User: The target is the chaperone NapD: MSLNEVHISSLIVHCAPEHLATIKSQIEEIDNAEIYGESPEGKIVVVMETENQGFITDNIEVINNLPNVLSTVLVYHQIETELDENESQNKNTGTQHSQTEGEV

The starting binder is a nanobody, numbered sequentially along its chain: QVQLQESGGGSVQAGGSLRLSCVASGSISSFYNMDWYRQAPGKQRELVAGITRRGIRLYGDFVKGRFTISRDNAKNTVYLQMDSLKPEDTAVYYCAAGLSPNDIGNYDYWGHGTQVTVSS

Modelled complex:
């Protein structure tokens, strides 16, 4: 079963504000993760797009073990895939001649 | 000076679909992040979806797989495909963009918004 899956997830990393810069730099070394943003209170939003859940778990473990990380919380996890064998049925939904919903 | 313009809003029945577009006056490949936010009357503005320059996506937890963000650099446009719409999705939807990794929700560039109305 080839899984043409994309796992889309986001993680909140919490630390004391004085450690933000160092922890961000360490997270930026993780290949399939990216800093989405941060707060001055010490929260870092990390986004990940991976082939499977194992890579997400590995990244969370790495981040959770970084010095001065207080917590990590997975706040979103979605799988995008064409798991059904006949995904072509999906093409008919939402077909429209959108002439009537122009400029409102 | 960068300007963002949303389009594609309108009225639909519950269960329907809409596709929002956000066209930038400059190249969107120069933005670090581009987001869709929404705000219903009397509620706080909330993140719907975002996409990084590398194409990694973020969604609010209420999305539950119903919406898909994408970008088309050739058309200088970011899209929000909204499927399985619910009345709770009724709001003004805003496009926002930042040139650097900033505080989430604190971008310098915002569109004027497009109304989405979902009838039960």
């Amino acid at each position: 079963m080839s899984l043409n899956e994309v796992h889309i997830s986001s993680l909140i990393v919490h630390c004391a504000p004085e450690h933000l810069a160092t922890i961000k730099s360490q997270i930026e070394e993780i290949d399939n993760a990216e800093i989405y943003g941060e707060s001055p209170e010490g929260k870092i939003v990390v986004v990940m797009e991976t082939e499977n859940q194992g890579f997400i778990t590995d990244n969370i473990e790495v981040i959770n073990n970084l010095p001065n990380v207080l917590s990590t919380v997975l706040v979103y996890h979605q799988i995008e895939t064409e798991l059904d064998e006949n995904e072509s049925q999906n093409k008919n939904t939402g077909t429209q001649h959108s002439q009537t919903e122009g400029e409102v | 000076q960068v300007q963002l313009q949303e389009s594609g809003g309108g009225s639909v029945q519950a269960g329907g679909s809409l596709r929002l577009s956000c066209v930038a006056s400059g190249s969107i490949s120069s933005f670090y992040n581009m987001d869709w936010y929404r705000q219903a009357p009397g509620k706080q503005r909330e993140l719907v979806a975002g996409i990084t320059r590398r194409g990694i996506r973020l969604y609010g937890d209420f999305v539950k797989g119903r919406f898909t963000i994408s970008r088309d650099n050739a058309k200088n446009t970011v899209y929000l495909q909204m499927d399985s719409l619910k009345p709770e999705d009724t709001a003004v939807y805003y496009c926002a963009a930042g040139l650097s990794p900033n505080d989430i929700g604190n971008y310098d560039y915002w569109g004027h918004g497009t109304q989405v109305t979902v009838s039960s």

What does the site look like?

Expert: It consists mostly of NapD strands, including A33 to S39 and V45 to E49, with nearby loop residues D31, N32 and P40. The starting nanobody has no reliable pose on it. All structures and binding effects here are computed, not measured.

User: Evaluate the effect of N33K+P101S on affinity.

Expert: Predicted affinity increases, and a defined pose emerges. In CDR1, K33 lies against target Y36 and hydrogen-bonds to its backbone. In CDR3, S101 rests on target I35 and forms a backbone hydrogen bond with target E38. Lysine offers reach, and replacing proline frees a backbone NH, but their contributions cannot be separated. This mutant becomes the running best.

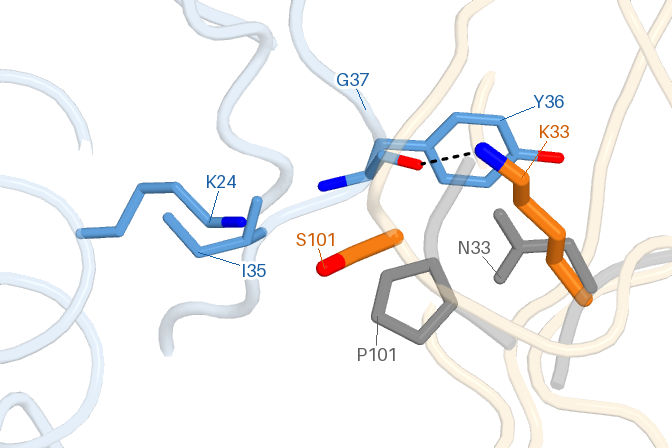
N33K+P101S near target K24, I35, Y36 and G37, with old side chains gray, new ones orange and target residues blue. Here and below, any dashes link polar atoms that lie close in one sampled model; some don't hold up in repeat predictions, and the text doesn't count them.

User: Is this binder improved by N102G+D103Y?

Expert: It appears so in the prediction. Both old CDR3 residues only graze target E38. Now G102 and I104 bond backbone to backbone with E38, replacing the bond from S101, and Y103 covers target E38, S39 and P40. Glycine's flexibility may help, as may removing an acid beside a glutamate. Both mutations join the running best.

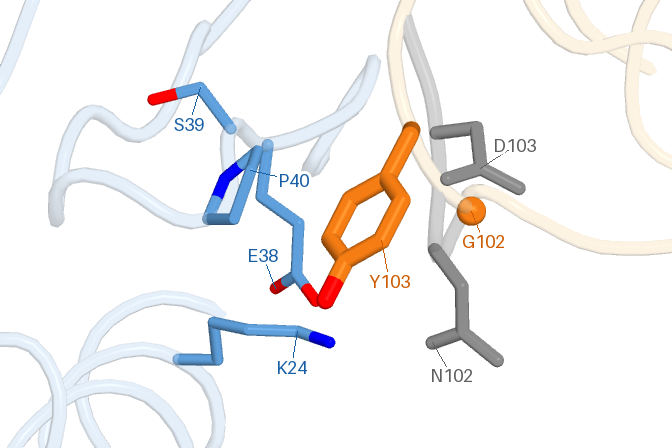
N102G+D103Y with target E38, S39 and P40.

User: Weaker or stronger: the binder with G102Q?

Expert: Weaker, as modeled. Position 102 loses its backbone bond to target E38. Binder S101 regains one, but Y103 slips off E38. The loop probably fits best without a side chain here, so G102 stays.

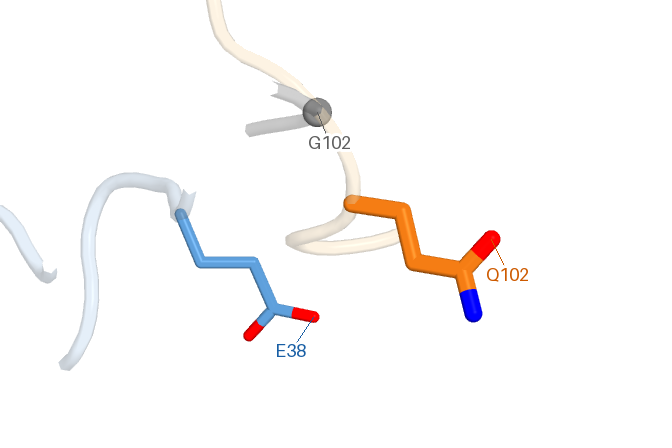
G102Q beside target E38.

User: What does I56F do to affinity?

Expert: Predicted affinity increases greatly. In CDR2, I56 touches target V47, M48 and E49. Phenylalanine keeps these and also reaches N32, A33 and E34, while binder L58 settles against target V45. The broad ring seems to bridge neighboring strands that isoleucine cannot span. F56 enters the running best.

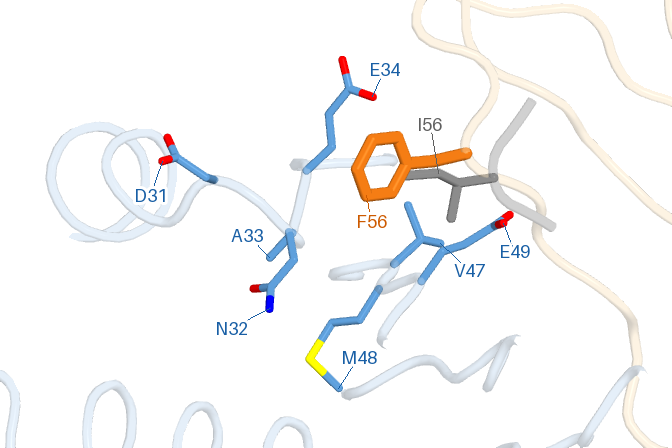
I56F among target N32, A33, E34, V47, M48 and E49.

User: Does G55N+I104F improve the binder?

Expert: It appears not; modeled binding worsens. Position 55 in CDR2 only brushes target E49 either way. F104 keeps isoleucine's contacts with target Y36, G37 and E38 and adds V45, which binder L58 loses. Binder Y32 gains packing on target I35, and R54 a bond to the backbone of target A33. These contacts do not clearly explain the decline, and both mutations are dropped.

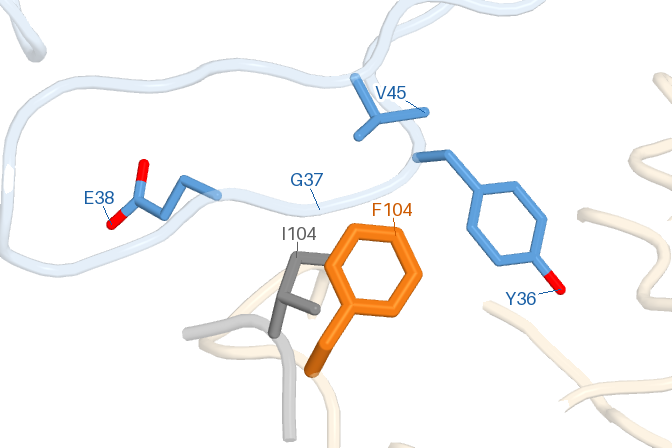
I104F with target Y36, G37, E38 and V45.

User: Is binding weaker or stronger with G50H?

Expert: Much weaker, by prediction. G50 in CDR2 sits at the edge of contact with target Y36, and with histidine there is no dependable pose. There may be no room for a ring so near that tyrosine. G50 stays.

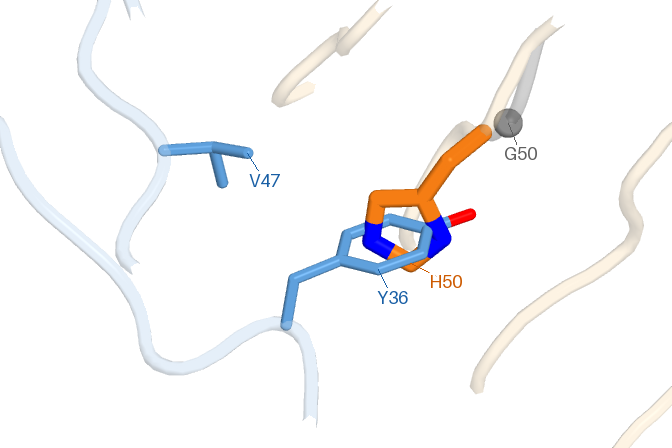
G50H laid onto the earlier pose, near target Y36 and V47.

User: Evaluate the effect of L99E+N106E.

Expert: There is no discernible effect on predicted affinity. Neither CDR3 position holds a lasting contact with NapD before or after, which probably explains why the added charges are tolerated. The running best is unchanged.

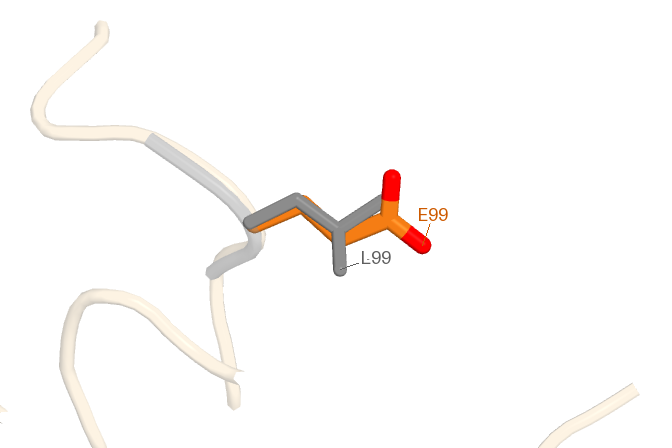
L99E, with no target residue close enough to draw.

User: Is the binder improved by K33R+M34V?

Expert: It appears not; computed binding worsens. R33 packs against target Y36 and bonds to its backbone just as lysine does, and binder position 34 still only skims Y36. The contacts leave the loss unexplained, and either CDR1 mutation could be responsible. Neither is kept.

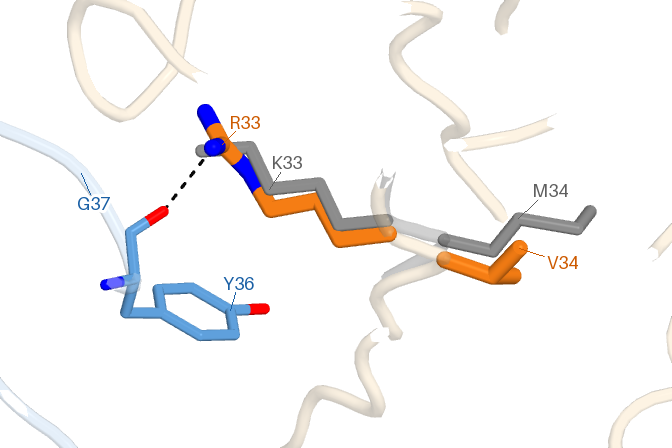
K33R+M34V beside target Y36 and G37.

User: Weaker or stronger with S29I?

Expert: Neither, according to the prediction. This CDR1 position makes no persistent target contact as serine or isoleucine. Binder L58 loses touch with target V45, apparently at little cost. S29 stays.

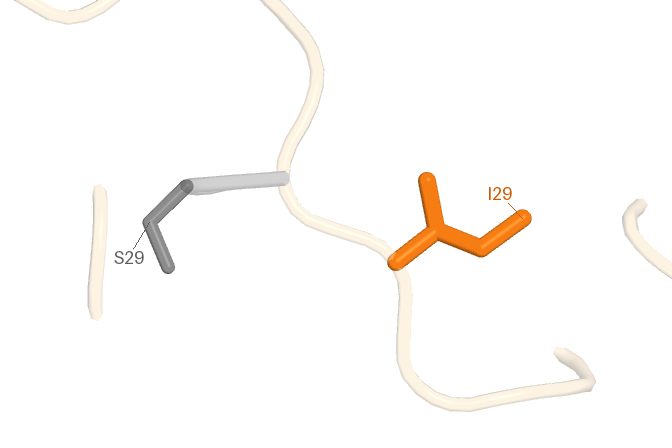
S29I with the old binder laid onto the new pose and no target residue close enough to draw.

User: How does I104Y affect affinity?

Expert: Predicted affinity decreases. Tyrosine keeps the backbone bond to target E38 but leaves Y36 and G37, lying against E38, S39 and V45 instead. The earlier mutant containing F104 also fares worse, so compact isoleucine may fit better than a ring, although only tyrosine is tried alone. I104 stays.

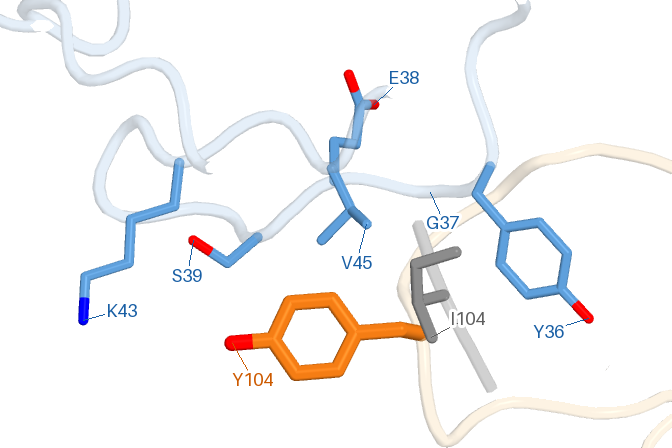
I104Y among target Y36, G37, E38, S39 and V45.

User: Is T52R+G102Y an improvement?

Expert: It appears not; modeled binding worsens sharply, and no reliable pose remains. In the running best, T52 in CDR2 hydrogen-bonds to target E34 and nestles against E34 and Y36, while G102 bonds to the backbone of target E38. Bulk could disrupt either close fit, so both mutations are discarded without a single culprit.

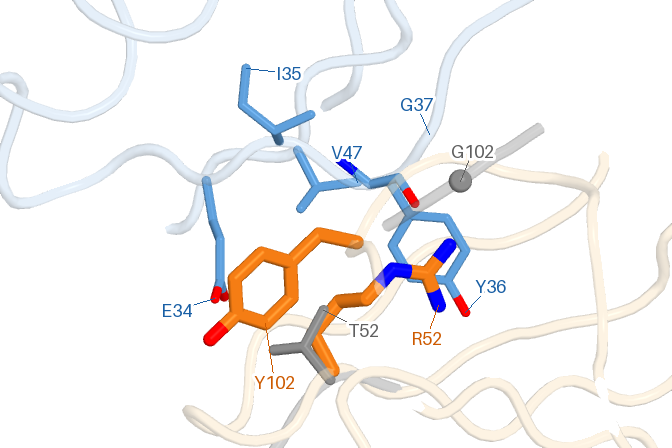
T52R+G102Y laid onto the earlier pose, near target E34, I35, Y36 and G37.

User: Weaker or stronger: the binder with K33F?

Expert: Much weaker, as predicted. Phenylalanine still lies against target Y36, but its ring cannot replace lysine's hydrogen bond to the backbone. Binder I51 also loses its bond to Y36, and L58 its contact with target V45; a new bond from binder R54 to target A33 does not compensate. Position 33 seems to need a hydrogen-bond donor as well as packing, though the R33 mutant suggests that this is no guarantee. K33 stays.

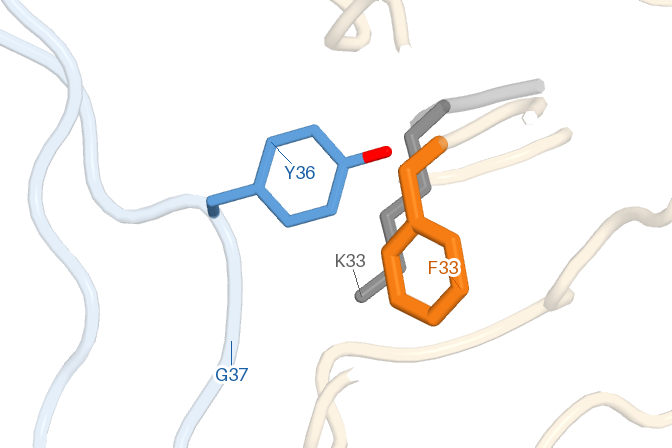
K33F beside target Y36 and G37.

User: Evaluate the effect of F56S.

Expert: Predicted affinity decreases. Serine gains a hydrogen bond to target E34, but the ring's wide footprint shrinks to packing against V47 alone. Binder R54 also loses its bond to the backbone of target D31. Together with the isoleucine comparison, this suggests that coverage matters more here than a polar bond. F56 stays.

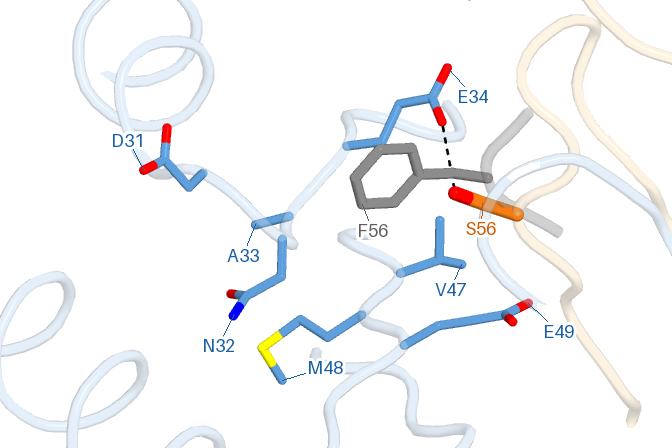
F56S with target D31, N32, A33, E34, V47, M48 and E49.

User: Is the binder improved by I51V?

Expert: It appears not; predicted binding is about the same. This CDR2 residue bonds to target Y36 through its own backbone, which valine does too, so trimming the side chain probably matters little. The running best keeps I51.

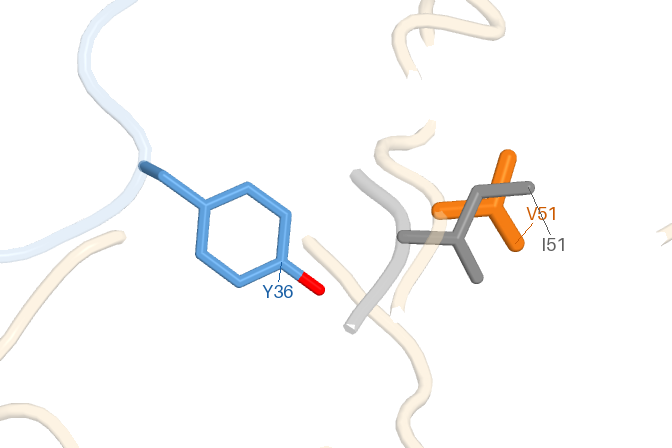
I51V near target Y36.

User: Weaker or stronger with K33R+G102R?

Expert: Much weaker, in the model. R33 again preserves lysine's contacts with target Y36, but R102 loses glycine's backbone bond to target E38. CDR3 rearranges: S101 and Y103 bond to the E38 backbone and I104 leans on E38, while Y103 stops packing against E38 and S39. Binder L58 also leaves target V45. The shift resembles that with G102Q, though K33R may share the blame. Neither is kept.

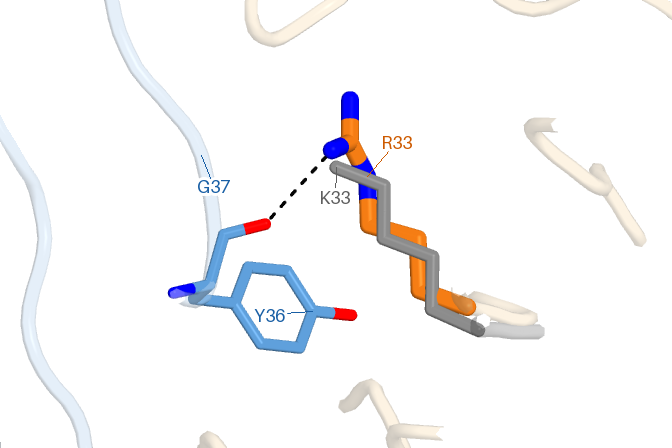
K33R beside target Y36 and G37.

User: What effect does D35W+L58F have on affinity?

Expert: Predicted affinity decreases greatly, and the pose becomes uncertain. In the running best, D35 in CDR1 touches and hydrogen-bonds to target Y36, while L58 in CDR2 fits against target Y36, V45 and V47. Larger rings may crowd that tyrosine, and tryptophan removes the carboxylate that bonds to it. The effects cannot be separated, and both mutations are dropped.

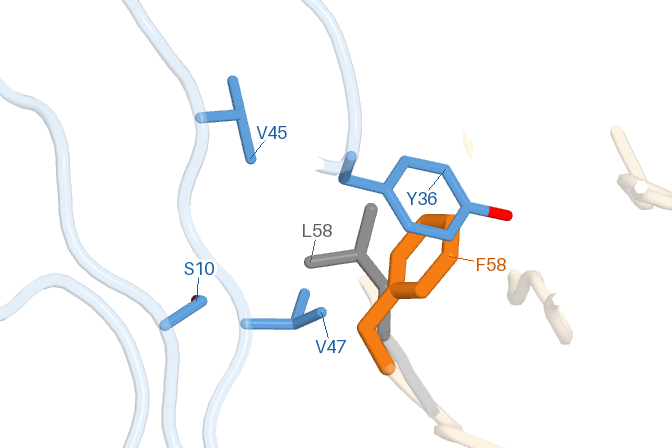
L58F laid onto the earlier pose, near target S10, Y36, V45 and V47.

User: Which design is best overall?

Expert: The one carrying N33K+I56F+P101S+N102G+D103Y: QVQLQESGGGSVQAGGSLRLSCVASGSISSFYKMDWYRQAPGKQRELVAGITRRGFRLYGDFVKGRFTISRDNAKNTVYLQMDSLKPEDTAVYYCAAGLSSGYIGNYDYWGHGTQVTVSS

It is predicted to bind far better than the starting nanobody, with moderate confidence in the modeled interface.

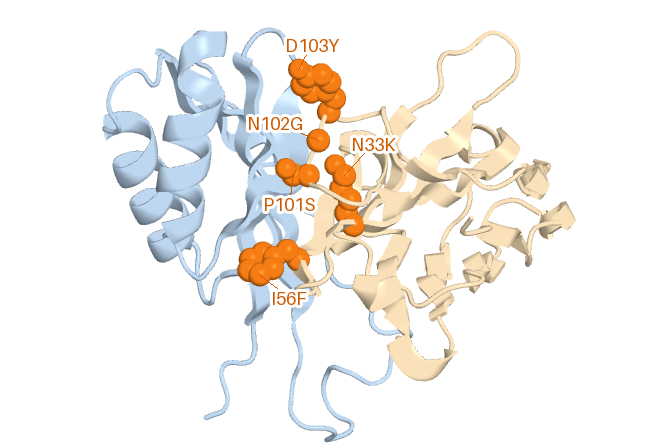
The final complex, with NapD pale blue, the binder pale orange and side chains that differ from the start as orange spheres.

User: What does this target want from a binder?

Expert: The predictions favor a close fit around target Y36. On the binder, that means lysine at 33 to reach the tyrosine's backbone, along with hydrogen bonds from D35 and the backbone at 51, and packing from T52, L58 and I104. They also favor a broad aromatic side chain at 56, spanning target N32 to E34 and V47 to E49. At target E38, the preferred CDR3 arrangement has glycine at 102 and isoleucine at 104 making backbone bonds, with Y103 lying across E38 to P40.

Other binder residues contribute in the model but are never varied. Y32 and R54 contact target E34 and bond to nearby backbone, R57 forms salt bridges with target E49 and E80, and Y59 rests on target I8 and Y76.

The predictions argue against bulk at binder positions 50 and 102, a ring at 33 or 104, and a small side chain at 56. Enlarging 35, 52 or 58 looks risky, though the evidence comes only from paired mutations. The changes tried at 29, 99 and 106, which lack lasting target contacts, make no evident difference to predicted binding.